Designing a nanobody against ribosomal protein uL29

This site on uL29, a protein of the large ribosomal subunit, poses a problem of mixed chemistry. Its largely helical surface sets exposed aromatic and aliphatic side chains beside arginines and lysines. A binder has to cover the greasy parts while leaving the charges with partners or access to water.

Target sequence: MKANELRALDDAQLREKLAEYKVELFNLRFQKATGKLTNTARPRLVKKEIARILTILRERELAQAELG

Starting nanobody: QVQLVESGGGSVQAGGSLRLSCAASGSTSSIGFMGWYRQAPGKQRELVAAINSEGITKYADFVKGRFTISRDNAKNTVYLQMNSLKPEDTAVYYCKAEDFDVYDDDDDIDYWGQGTQVTVSS

Co-folded model of the target and the binder:
């Protein structure tokens, strides 16, 4: 998902996406460990999506702390 | 550096139970995947069960229903409760931890314990 599409989501929607990606990453690591992973590039892409979501949430957290 | 120490292995009769522990120490804050593997003589090491930092678990098809993986985050310890043990469960059981950083494109670092022997007699 592009960064602009993620930024259009509210915090609740982002946390839902985050949970979904964390489940996907766990499943991919399990598939790798059992020799069943075929898309070897997918784990890195999922990690990047997780990092992007966490960055957006952190930016919003900091903006809220500044408003006080 | 992460160090993993397995314990709880031993000998038991078929139908018996054992509880394995894997205590993690060192720089454990970025560990997001932990699992138990086993290796029987002449066979490849195979995944038994895995758990993540959120407590989500998965099991290999051959152990579903008999083994339970769990974790105690305060102790950085992962457990494998093994019930209804069979002679074919005889193997060295290894704990594995994967250290990863979602902001880093480098491959994750894998840590392994030294293994604990489980022997199930008929």
């Amino acid at each position: 998902m592009k960064a602009n599409e993620l930024r259009a989501l509210d915090d609740a929607q982002l946390r839902e996406k985050l949970a979904e990606y964390k489940v996907e990453l766990f499943n991919l690591r399990f598939q790798k460990a059992t020799g069943k992973l075929t898309n070897t590039a997918r784990p890195r892409l999922v990690k990047k999506e997780i990092a992007r979501i966490l960055t957006i949430l952190r930016e919003r957290e900091l903006a809220q702390a500044e408003l006080g | 550096q992460v160090q993993l120490v397995e314990s709880g292995g031993g000998s038991v009769q078929a139908g018996g139970s054992l509880r394995l522990s894997c205590a993690a120490s060192g720089s454990t804050s970025s560990i997001g995947f932990m699992g138990w593997y086993r290796q029987a003589p002449g066979k490849q090491r195979e995944l038994v069960a895995a758990i993540n930092s959120e407590g989500i678990t998965k099991y290999a098809d051959f152990v579903k229903g008999r083994f339970t993986i769990s974790r105690d985050n305060a102790k950085n310890t992962v457990y494998l409760q093994m019930n209804s043990l069979k002679p074919e469960d005889t193997a060295v059981y290894y704990c594995k931890a994967e250290d990863f950083d979602v902001y880093d494109d480098d491959d994750d670092i894998d840590y392994w314990g030294q293994g604990t022997q489980v022997t199930v007699s008929s």

Numbering runs sequentially along each chain, with no antibody scheme. All structures and changes in binding described here come from computation, and none has been measured in the lab.

At the start, the binder's CDR1, CDR2 and framework Leu47 gather around the target's Phe26 and Phe30. Its acidic CDR3 pairs with the target's Arg29 and Lys47 and reaches Ile50 and Ala51. Each step is compared with the working design, the best one so far.

The first step is K58Y+D104N. The binder's Lys58, in CDR2, lies against the target's Phe26 and Phe30, while Asp104, in CDR3, grazes the target's Lys47. Per the model, the pair probably lowers affinity. No reliable pose emerges, so there are no new contacts to explain the loss, and the starting design stays.

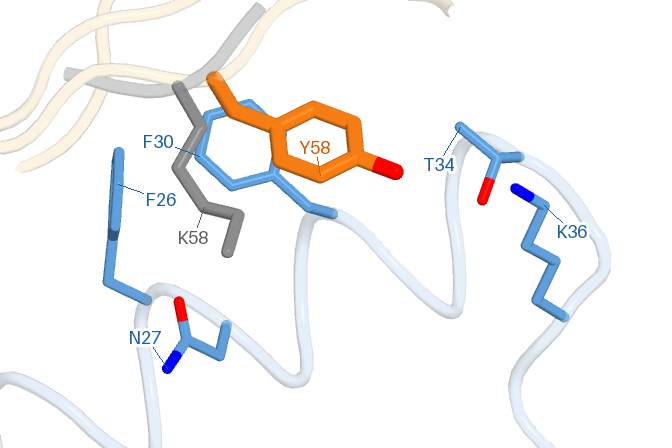
K58Y near the target's Phe26, Asn27 and Phe30, with the old side chain gray, the new one orange and target residues blue. In every panel, a dashed line is a polar contact in that particular model; a bond that most other predictions lack is treated as absent in the text.

Next comes E98G+D105Y, both in CDR3. The binder's Glu98 forms a salt bridge with the target's Arg29, and Asp105 brushes the target's Arg44 and Lys48. This binder is predicted to bind more weakly than the working design, and the model cannot place it with confidence. Removing two acids from a loop facing basic residues is a plausible cause, especially as glycine cannot keep the salt bridge. Neither change is kept.

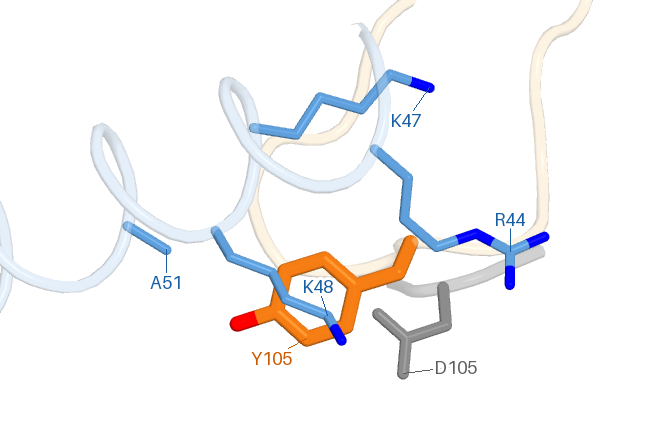
D105Y near the target's Arg44, Lys47 and Lys48.

K58Q+D104Y again replaces the binder's lysine on the two target phenylalanines and its aspartate near the target's Lys47. For this variant, the modelled interface binds worse. The pose is again uncertain, leaving no way to tell which change is responsible, and both are dropped.

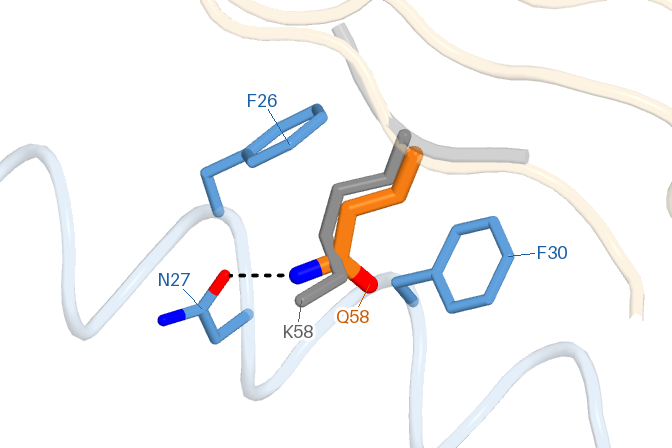
K58Q beside the target's Phe26, Asn27 and Phe30.

In I56L+Y103F, the binder's Ile56, in CDR2, starts on the target's Phe26, and Tyr103, in CDR3, on the target's Ala51. The model suggests that the pair likely favors complex formation. Leu56 touches the target's Val23 as well as Phe26, and Phe103 reaches Leu54 as well as Ala51. An aromatic ring without a hydroxyl may sit more easily on this nonpolar stretch of helix, though the step does not separate the two changes. Both enter the working design.

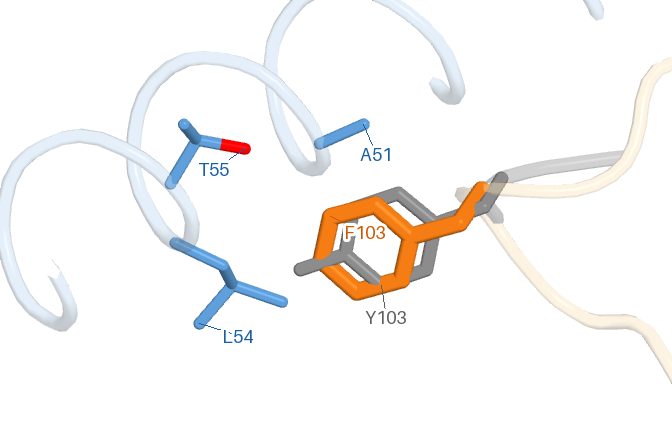
Y103F beside the target's Ala51, Leu54 and Thr55.

L56I+K58Q follows. The binder's Leu56 rests on the target's Val23 and Phe26, while Lys58 lies on Phe26 and Phe30 and now also hydrogen-bonds to the target's Asn27. The variant is predicted to leave the binder less able to bind. Ile56 and Gln58 keep all those contacts, although the binder's Phe33 loses touch with the target's Phe30. The contacts at the changed positions do not explain the decline, and the working design stands.

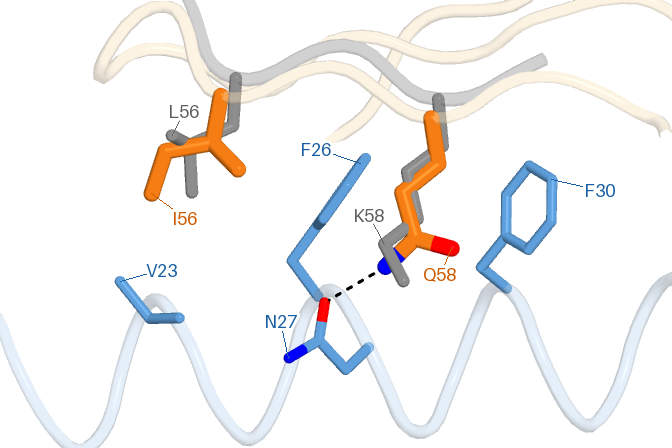
K58Q and L56I with the target's Val23, Phe26, Asn27 and Phe30.

M34T+D104S alters the binder's Met34, a CDR1 residue with no steady target contact, and Asp104, still at the edge of the target's Lys47. For this variant, the computed affinity improves. The binder's Thr34 stays clear of the target and Ser104 only grazes Lys47, so the contacts offer no explanation. An indirect effect on loop shape is possible. Both changes are carried forward.

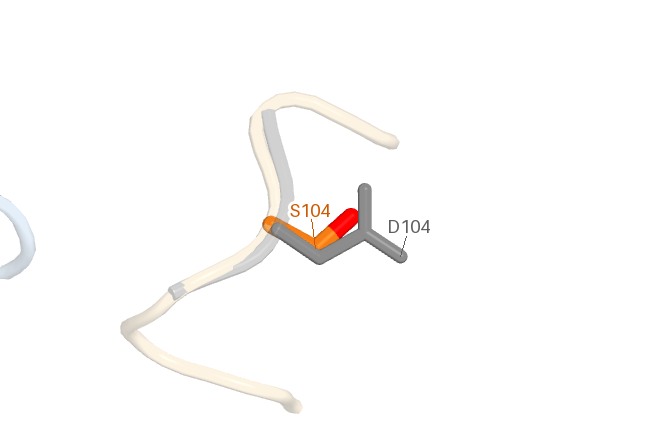
D104S, with no target residue close enough to be drawn.

A50G+T57Y falls in CDR2, where the binder's Ala50 sits against the target's Phe26 and Phe30 and Thr57 skims Phe26. Per the model, it probably reduces affinity. Gly50 makes only faint contact with the two rings, and Tyr57 adds nothing for its bulk. The binder's Phe100 picks up the target's Lys47, but Phe33 loses Phe30. The alanine methyl may fill a small space that glycine leaves empty. The pair is set aside.

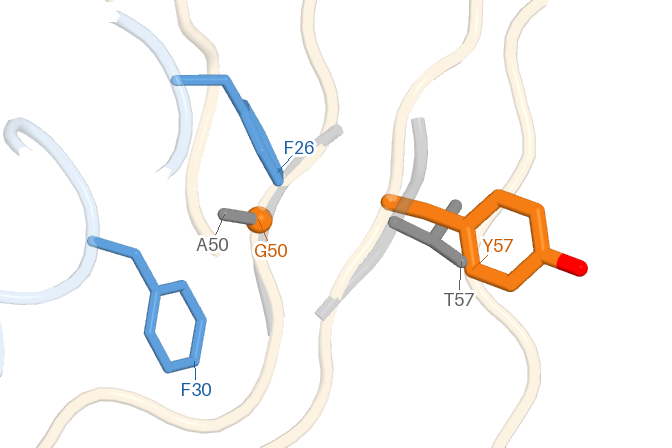
A50G and T57Y by the target's Phe26 and Phe30.

G32V+K58G+V102P+I109P spans all three binder loops. Gly32 and Ile109 have no steady target contact, Lys58 lies on the target's Phe26 and Phe30, and Val102 on the target's Ile50 and Ala51. This binder is predicted to bind more strongly than the working design. Val32 now meets the target's Arg29, and Pro102 adds Leu54 to valine's contacts. Gly58 largely lets go of the phenylalanines, and Pro109 remains off the target.

Elsewhere, the binder's Asp99 gains a backbone hydrogen bond to the target's Arg29, Phe100 moves from Arg29 to the target's Lys47 and Ile50, and Glu54 stops packing against the target's Lys22. Proline restricts the backbone while offering a nonpolar ring, so it may hold CDR3 in a shape that fits the helix. No single change can take the credit, and all four join the working design.

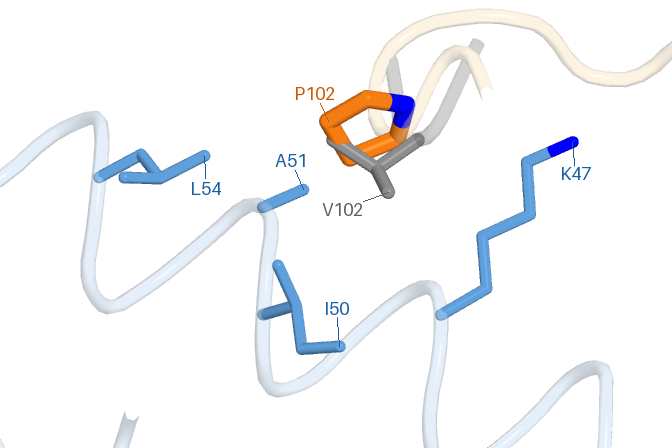
V102P against the target's Lys47, Ile50, Ala51 and Leu54.

F33I+N52R replaces the binder's Phe33, a CDR1 residue touching the target's Phe26, Arg29 and Phe30, and Asn52, a CDR2 residue on Phe26. The modelled interface binds far worse, and no dependable pose remains. Isoleucine lacks the flat ring that can lie against aromatic and guanidinium groups, while arginine brings bulk and positive charge to an already basic site. Either could be the cause, and neither is kept.

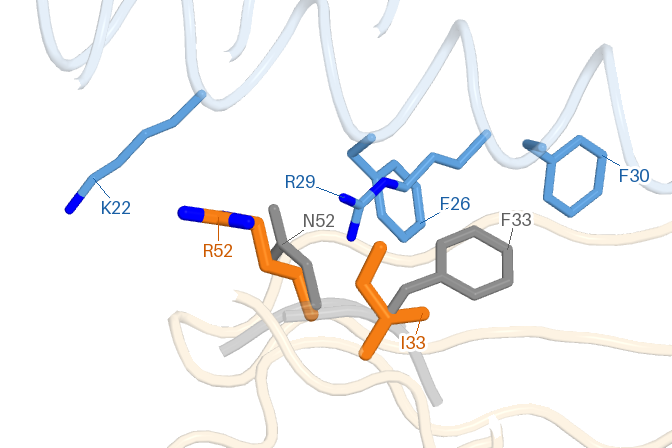
F33I and N52R near the target's Lys22, Phe26, Arg29 and Phe30.

P102S+S104T acts on CDR3. The binder's Pro102 covers the target's Ile50, Ala51 and Leu54, and Ser104 now has a backbone hydrogen bond to the target's Lys47. In the model, the pair likely disfavors complex formation, and strongly. The pose shifts: Ser102 only brushes the target's Arg29, while Thr104 lies against Pro43, Arg44 and Lys47 and hydrogen-bonds to the latter two. The binder's Phe103 loses the target's Ala51 and Leu54, and Phe33 loses Phe30. New polar contacts apparently cannot make up for the uncovered nonpolar surface, and the working design is unchanged.

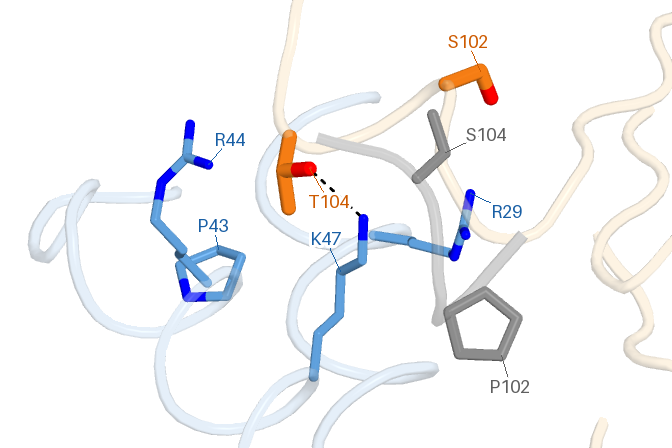
S104T and P102S, with the old binder laid onto the new pose, near the target's Arg29, Pro43, Arg44 and Lys47.

L56I+G58K restores two starting residues in CDR2, where the binder's Leu56 touches the target's Val23 and Phe26 and Gly58 has little contact with Phe26 or Phe30. The variant is expected to leave the binder about as able to bind as before. Ile56 loses Val23, while Lys58 regains both rings. The two effects may cancel, or both may be small. The working design keeps Leu56 and Gly58.

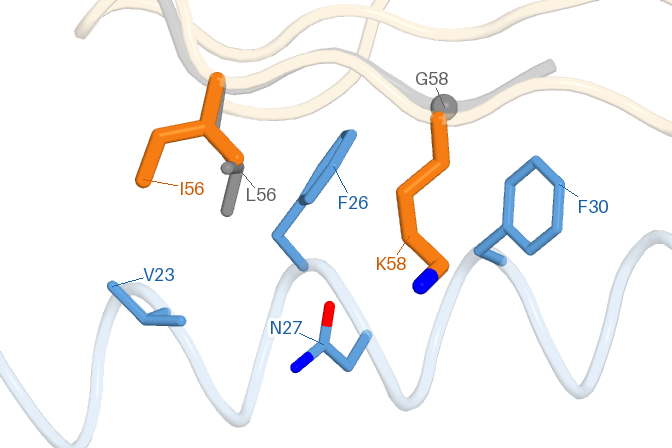
L56I and G58K beside the target's Val23, Phe26 and Phe30.

L56M+P102V changes the binder's leucine on the target's Val23 and Phe26 and its proline on Ile50, Ala51 and Leu54. For this variant, the predicted affinity declines sharply. Met56 and Val102 keep the same partners, but the binder's Asp99 loses its backbone bond to the target's Arg29, and Phe103 loses Leu54. This suggests that proline helps position its neighbors, though the more flexible methionine may also cost something. Both changes are discarded.

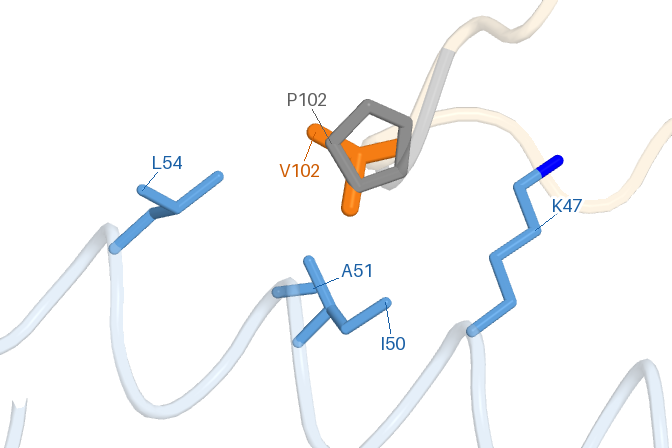
P102V with the target's Lys47, Ile50, Ala51 and Leu54.

G58K+P102V replaces the same proline on the target's Ile50, Ala51 and Leu54, along with the binder's glycine at the fringe of Phe26 and Phe30. Per the model, this probably lowers affinity. Lys58 again lies on both rings, but Val102 holds only Ala51. The binder's Phe103 loses both its target partners, and Asp99 loses its bond to the target's Arg29. Since G58K was tolerated alongside L56I, the missing proline is the likelier cause. The working design stays.

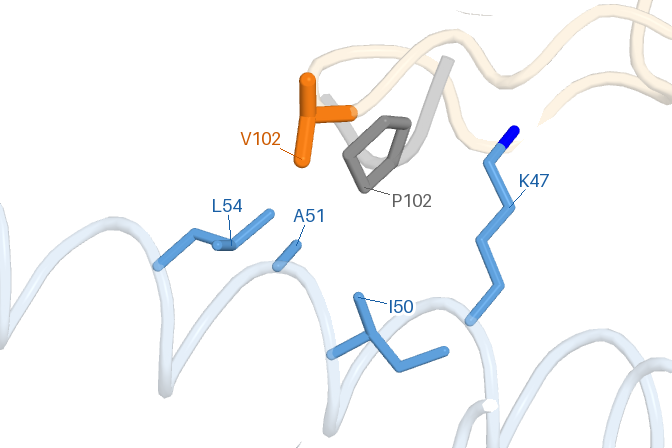
P102V near the target's Ile50, Ala51 and Leu54.

In I51L+L56M+F100I+P102M, the binder's Ile51 grazes the target's Phe26, and Leu56 rests on Val23 and Phe26. In CDR3, Phe100 bridges the target's Leu25, Lys47 and Ile50, and Pro102 covers Ile50, Ala51 and Leu54. This binder is predicted to bind far more weakly than the working design. The CDR2 replacements keep their contacts, but Ile100 retains only Lys47 and Met102 misses Leu54. The binder's Phe103 and Asp99 lose their hold as before. Nonpolar character alone seems insufficient in this loop without the right shape, and none of the changes is kept.

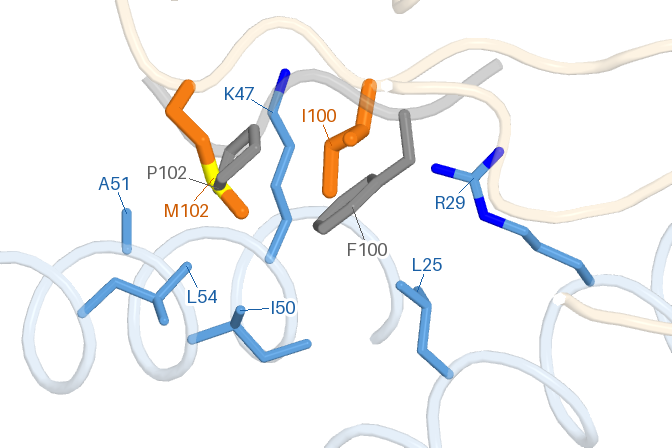
P102M and F100I with the target's Leu25, Lys47, Ile50, Ala51 and Leu54.

F33G+L56P replaces the binder's ring on the target's Phe26, Arg29 and Phe30 and its leucine on Val23 and Phe26. The computed interface binds much worse, and the model settles on no convincing pose. Glycine removes a central side chain, and proline may distort CDR2, so either could undo this part of the interface. The pair is dropped.

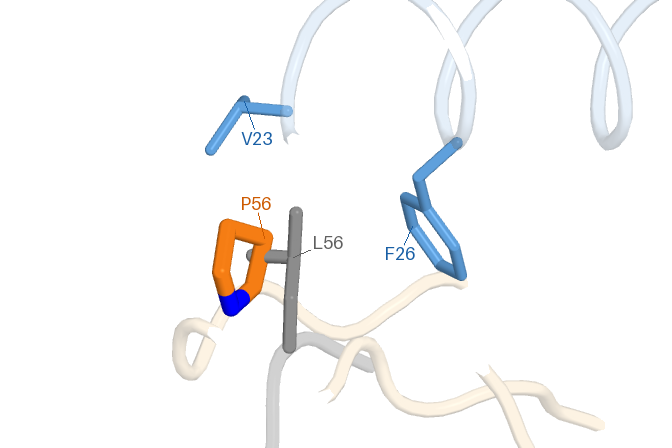
L56P near the target's Val23 and Phe26.

L56Y+G58Y puts tyrosines in place of the binder's Leu56, on the target's Val23 and Phe26, and Gly58, just brushing Phe26 and Phe30. The model suggests that the pair strongly disfavors complex formation. Tyr56 keeps leucine's partners, Tyr58 meets Phe30, and the binder's Glu98 gains packing against the target's Arg29. These contacts do not account for the loss, though two large rings may crowd the fit. Neither is adopted.

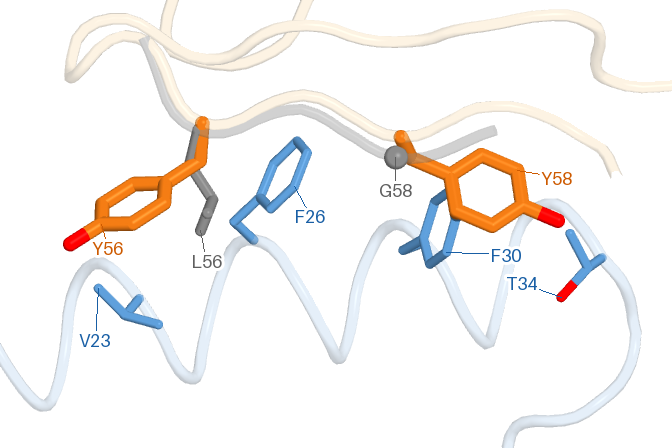
L56Y and G58Y by the target's Val23, Phe26, Phe30 and Thr34.

The best design overall is the one from the eighth step, carrying G32V+M34T+I56L+K58G+V102P+Y103F+D104S+I109P. It is predicted to bind far better than the start, with moderate confidence in the modelled interface.

Final nanobody: QVQLVESGGGSVQAGGSLRLSCAASGSTSSIVFTGWYRQAPGKQRELVAAINSEGLTGYADFVKGRFTISRDNAKNTVYLQMNSLKPEDTAVYYCKAEDFDPFSDDDDPDYWGQGTQVTVSS

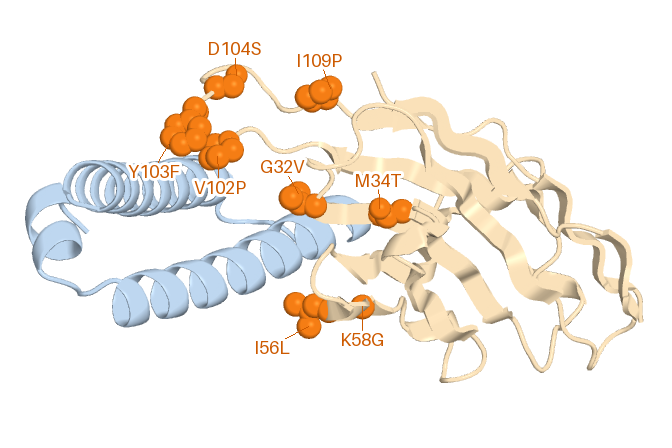
The whole final complex, with the target pale blue, the binder pale orange and the side chains that differ from the start as orange spheres.

The predictions favor a binder that covers two nonpolar patches and serves the basic residues between them, although no change was tested alone. Around the target's Phe26 and Phe30, they favor an aromatic ring at binder position 33, a small side chain such as Ala50, and the retained Leu47 and Asn52. Leucine with glycine at 56 and 58 does about as well as isoleucine with lysine. On the target's Ile50, Ala51 and Leu54, they favor Phe100, Pro102 and Phe103 together, with the proline best supported because every variant that replaces it fares worse.

For the target's Arg29 and Lys47, the favored design offers salt bridges from Glu98 and Asp108. Backbone hydrogen bonds link binder positions 99, 101 and 104 to 106 with the target's Arg29, Arg44 and Lys47. The predictions argue against giving up Phe33 or Pro102, stripping Glu98 and Asp105 together, adding tyrosines at 56 and 58, or trading nonpolar cover for extra polar contacts.